The target, a DUF6894 domain-containing protein from Microvirga: MPRFYLDLFLGSQSNLDEEGHEIGSLRAVEIEALRTAGELARDRLFTMREANAEDIRVEVKDEHRRPILTVTISIRVDRSGQRS

The starting design, a 70-residue minibinder: MIKEILLEIMKDVIKEHIKEGYDAIITLKRIMKGEDENGDEDVEEITITVDAKKGKWKVEEKKTKIKKNN

Folding the sequences together gives this model.
């Protein structure tokens, strides 16, 4: 079963995947990367109420450590748009 | 399929923090690297933007293929 590495980048923090994940296909790893990015975005917004901009990046590397897929979620919130 | 997953994720993010009338733009970029038949780099970029304002969600999807030395 192919092994993929999913590195996580949240602002200035990073979590490099040293163990990797055995995932059956490129499509499956793409879904996993998307889900992971979304969960990170949700958690980040929940804990950083004061921020108006957040960037999350998940980089998938194949078994040879070559980058093959990048998922980036950029969140921009305009709280001044309440105009109240 | 992937579009549906992306929209579900973005709805969850928006519901948690933005549902009370805040304006928000959430952009997801998916960049996949490949090679053409000549071994040249072939990059596929998909961008999905969700523009949430006044309780309406506008979704825009762009697909871009970038090839070196066209």

The site combines a target strand, I68 to R79, with a neighbouring helix. The binder's first strand pairs with that strand through backbone hydrogen bonds, while its first helix rests against target I31, L34, G38, R42 and L45. All structures and changes in binding are computed, and none has been confirmed by measurement. Each step modifies the current lead, initially the starting design.

How does I26V alter the way the binder recognises the target?

Prediction: Recognition is about the same. On the binder's strand, valine is one carbon smaller than isoleucine but still branched and nonpolar, and it keeps the contact with target I75. The substitution is not carried forward.

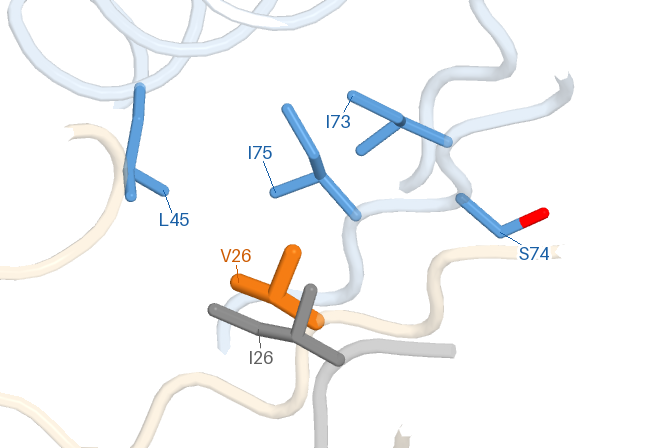
I26V, with the old side chain gray, the new one orange, and target L45, I73, S74 and I75 blue. These views use one predicted model apiece and draw its polar contacts as dashes; only those that persist from model to model count as bonds in the text.

What does I26N do to the interaction?

Prediction: The interaction is greatly diminished, and no reliable bound arrangement emerges. A polar amide is probably a poor replacement for isoleucine against the hydrocarbon side chain of target I75.

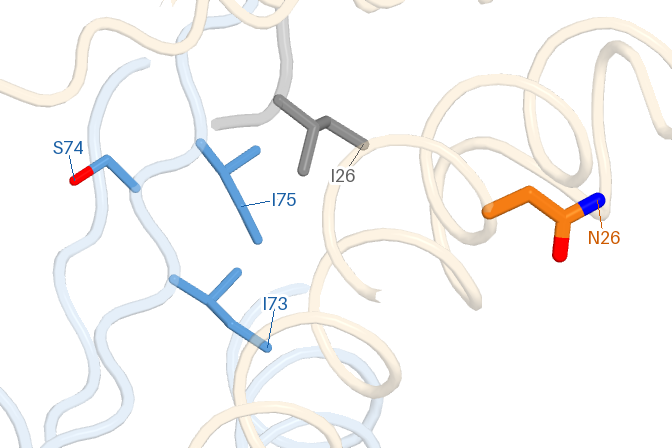
I26N overlaid on the earlier pose, beside target I73, S74 and I75.

Does E16Y/I26T/K29S/R30N compromise binding?

Prediction: Yes, severely, and the binder cannot be placed with confidence. In the current lead, E16 meets target R42, I26 meets target I75, and R30 forms a salt bridge with target E30. Losing nonpolar surface and a charge pair may contribute, but the effects cannot be separated.

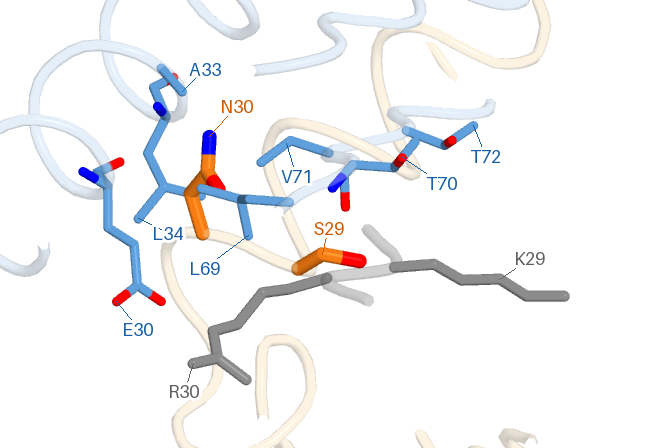
R30N and K29S overlaid on the earlier pose, near target E30, L69 and T72.

Does K29I leave the binder binding better or worse than the current lead?

Prediction: Far worse, with no dependable pose. Binder K29 pairs with target T72 through its backbone, which isoleucine could also do, so the contacts do not explain the loss.

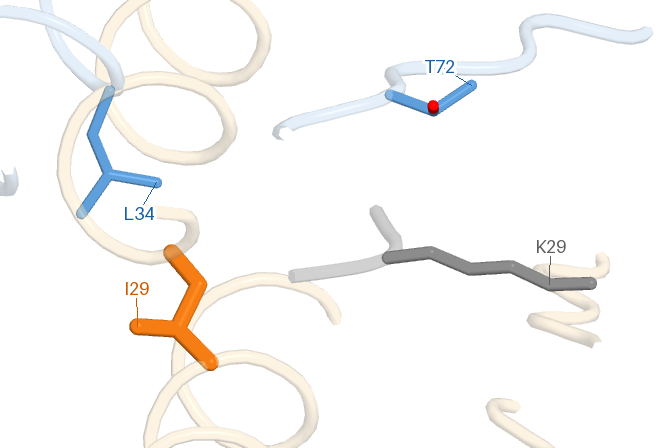
K29I overlaid on the earlier pose, with target L34 and T72.

Could I2M/V13M/K29L/K33G weaken the interaction?

Prediction: Yes, it likely weakens it greatly, leaving the pose uncertain. Beforehand, binder I2 and V13 touch the target helix, while K29 and K33 pair with its strand. Flexible glycine might loosen that pairing, though no single substitution can be blamed.

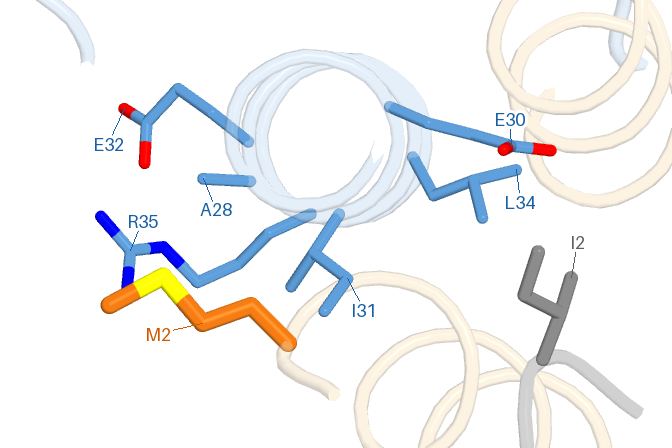
I2M overlaid on the earlier pose, near target I31, L34 and R35.

How does L28A change recognition of the target?

Prediction: Recognition worsens. Leucine reaches from the binder's strand to target L34, V71 and I73, whereas alanine only grazes T72 and I73. The shorter side chain probably leaves a hydrophobic gap between the target's helix and strand.

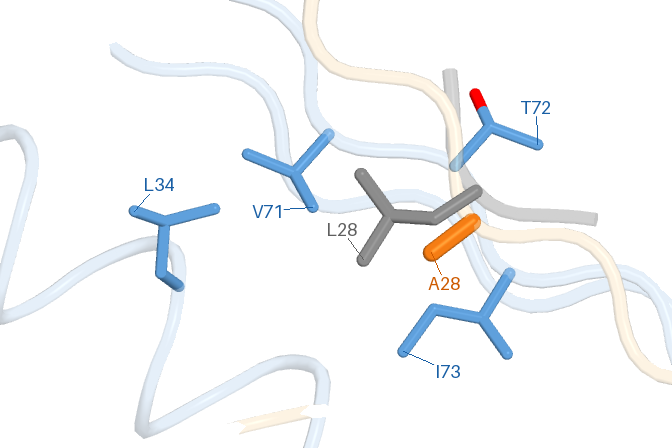
L28A among target L34, V71, T72 and I73.

How does D12E/K29V/I31K/M32Y alter the interaction?

Prediction: It is sharply diminished, and the new contacts are unresolved. In the current lead, D12 has no steady partner, K29 and I31 make backbone bonds, and M32 lies against target L26 and L69. Rigid tyrosine may fit there less easily than methionine, but the replacement of K29 is also suspect.

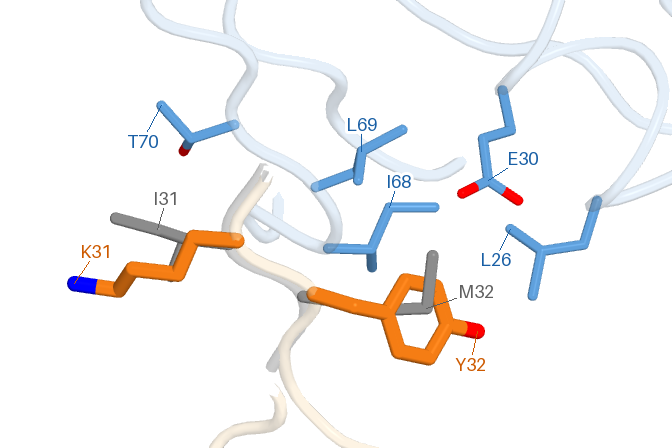
M32Y and I31K near target L26, I68, L69 and T70.

Is binding compromised by I26R?

Prediction: Yes, binding is weaker. Arginine only brushes target S74, I75 and R76, and the pose shifts: binder I9 gains target R35 and binder D23 bonds to target S80, but binder M32 leaves target L26. As with asparagine, a polar group seems ill suited to the surface at I75.

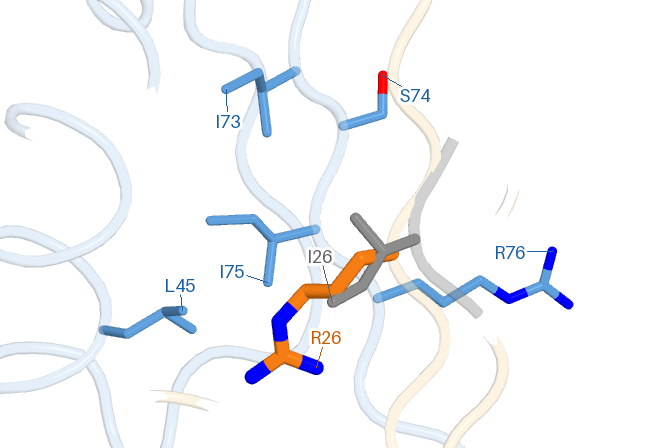
I26R beside target S74, I75 and R76.

With H17K/Y22I/I25P/R30I, is binding better or worse than in the current lead?

Prediction: Neither; it looks about equal, and the current lead stays. The strand pairing slides by two residues, bringing binder P25 to target D78 and binder T27 to target R76. Binder I30 meets target I73 in place of the old salt bridge, while K17 and I22 make only glancing contacts. The new contacts may offset those lost.

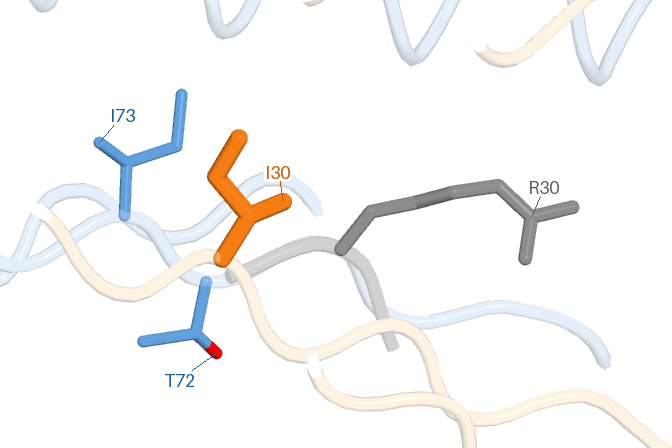
R30I, with the old binder overlaid on the new pose, near target T72 and I73.

Could M1R/I25E/I26S/K29S loosen the binder's hold?

Prediction: Yes, very substantially, with no trustworthy pose. Binder M1 scarcely reaches target R27, but the other three positions belong to the paired strand. Serine at 26 probably sacrifices the packing against target I75, though this step does not isolate it.

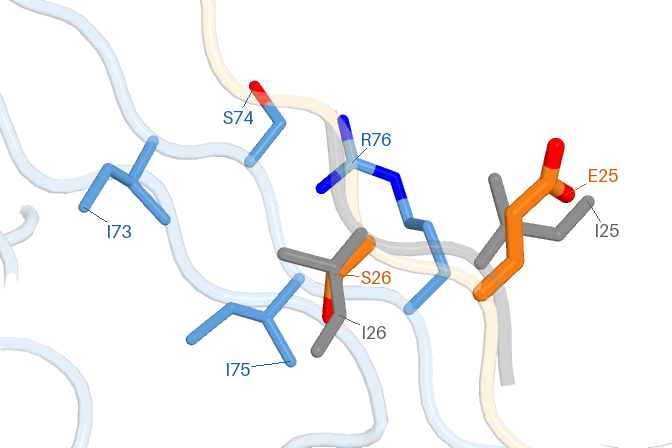
I25E and I26S beside target I73, S74, I75 and R76.

How does H17I/A24L/K29V/I31N affect recognition?

Prediction: Recognition becomes much worse, and the binder's placement is unclear. Binder H17 originally rests on target L45, and A24 sits lightly by target R76 and V77. Leucine could crowd that spot, but K29 also changes, so the cause remains open.

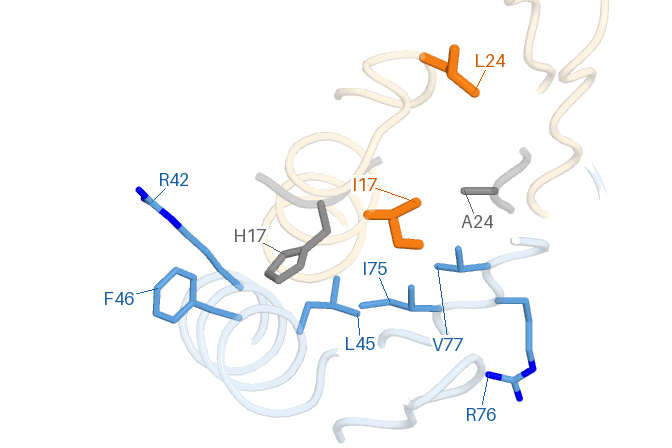
H17I and A24L overlaid on the earlier pose, near target L45, F46, R76 and V77.

What does M1W/I9Y/T27Y/K29N do to the interaction?

Prediction: It is greatly diminished, without a convincing complex. Binder I9 lies against target L34 and G38, where the helices may leave little room for a tyrosine ring. The substitutions at T27 and K29, backbone partners of target S74 and T72, could matter as much.

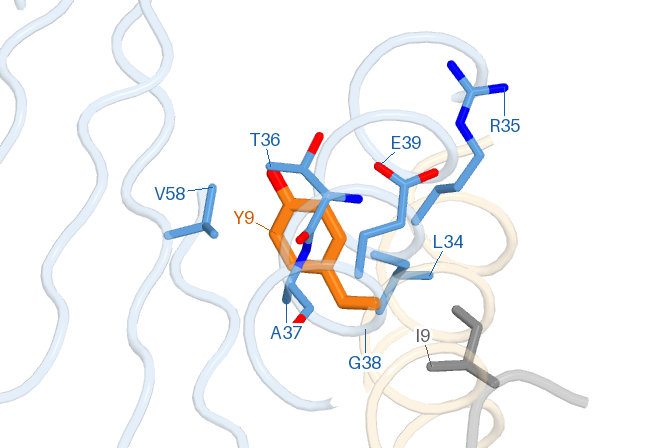
I9Y overlaid on the earlier pose, facing target L34, R35, G38 and E39.

Does V13A compromise binding?

Prediction: It doesn't; it strengthens it greatly, and this variant becomes the current lead. On the binder's helix, valine touches target R42 and L45, whereas alanine touches L45 and F46. Binder I9 also gains target R35, E39 and R42, and binder D23 no longer sits close to the like-charged target D78. The smaller side chain may let the helices settle together more snugly in this sequence.

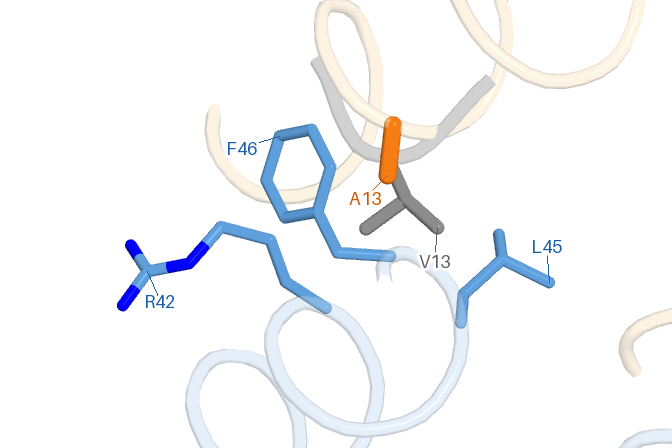
V13A, with the old binder overlaid on the new pose, beside target R42, L45 and F46.

Does A13V/E16R/H17K/N69K leave binding better or worse than in the current lead?

Prediction: Better, and all four substitutions are carried forward. Like histidine, binder K17 hydrogen-bonds to the backbone of target L45 and M48, and it adds a bond to F46. Lysine's positive tip plausibly suits the exposed carbonyls at this helix end.

The restored V13 touches target R42, L45 and F46, R16 keeps glutamate's contact with F46, and K69 has no steady partner. Binder I26 gains target L45, while binder M10 loses it and binder E20 loses a salt bridge to target R49. No substitution earns the credit alone, but alanine at 13 is evidently not essential.

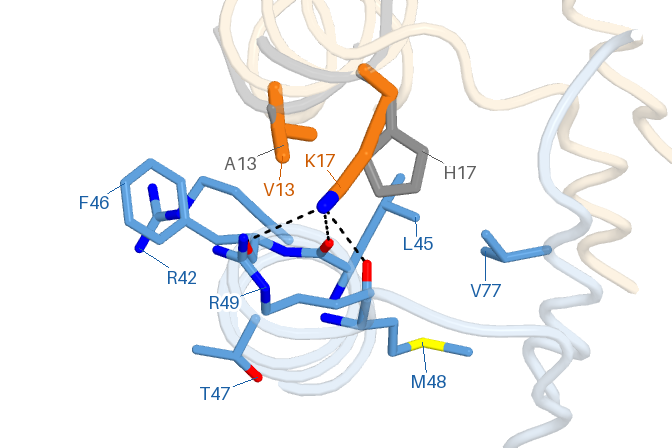
H17K and A13V near target R42, L45, F46 and M48.

Could E8I/D23L/I26V/K29E weaken the interaction?

Prediction: Yes, it likely does, so the current lead stands. Binder I8 cannot keep glutamate's salt bridge to target R35, L23 loses aspartate's hydrogen bond to target S80, and V26 only skims target L45. Backbone pairing survives at 23 and 29, which suggests that the cost lies in the side chains.

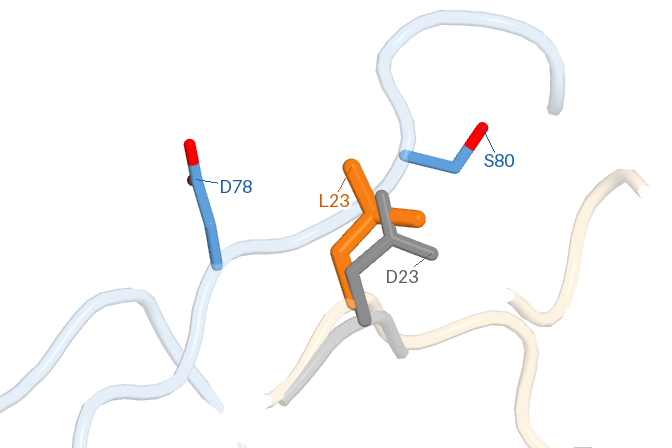
D23L beside target D78 and S80.

How does E8W alter recognition?

Prediction: Recognition is essentially unchanged, and the substitution is not kept. Tryptophan on the binder's helix gives up the salt bridge to target R35 and finds no lasting contact, while binder E20 regains its bridge to target R49. The bridge from E8 therefore seems dispensable or readily offset.

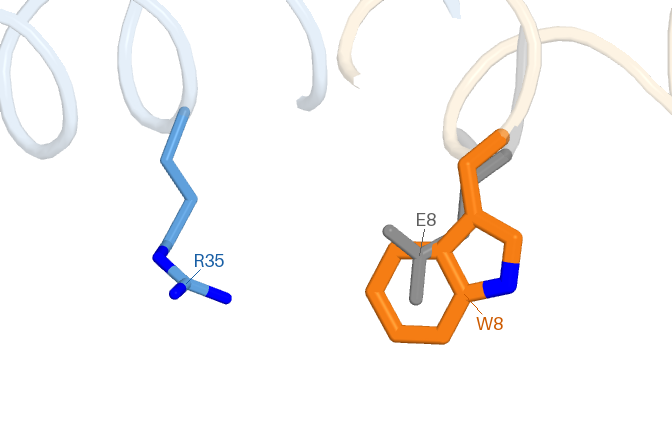
E8W near target R35.

The best design overall, predicted to bind far better than the start, carries the net substitutions E16R/H17K/N69K: MIKEILLEIMKDVIKRKIKEGYDAIITLKRIMKGEDENGDEDVEEITITVDAKKGKWKVEEKKTKIKKKN

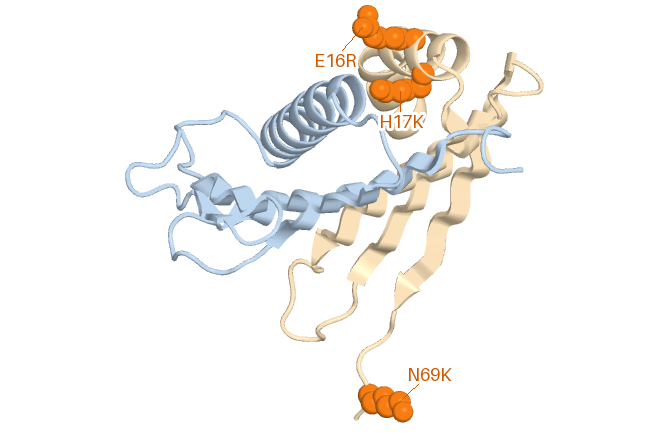
The final complex, with the target pale blue, the binder pale orange, and side chains differing from the start as orange spheres.

The predictions favor a binder strand whose alternate residues, from 23 to 33, pair with the target backbone from D78 to I68. They favor a branched nonpolar side chain at binder position 26 and leucine's bulk at 28. Binder R30 and M32 supply a salt bridge and further packing, though neither is varied alone.

On the binder's helix, the favored design places nonpolar I9 against target G38 and a compact residue at 13: alanine in the starting context, or valine alongside R16 and K17, with that lysine reaching the end of the target helix. The predictions argue against polar or charged side chains at 26, shortening L28, and replacing K29, particularly with isoleucine, although the contacts leave that last preference unexplained.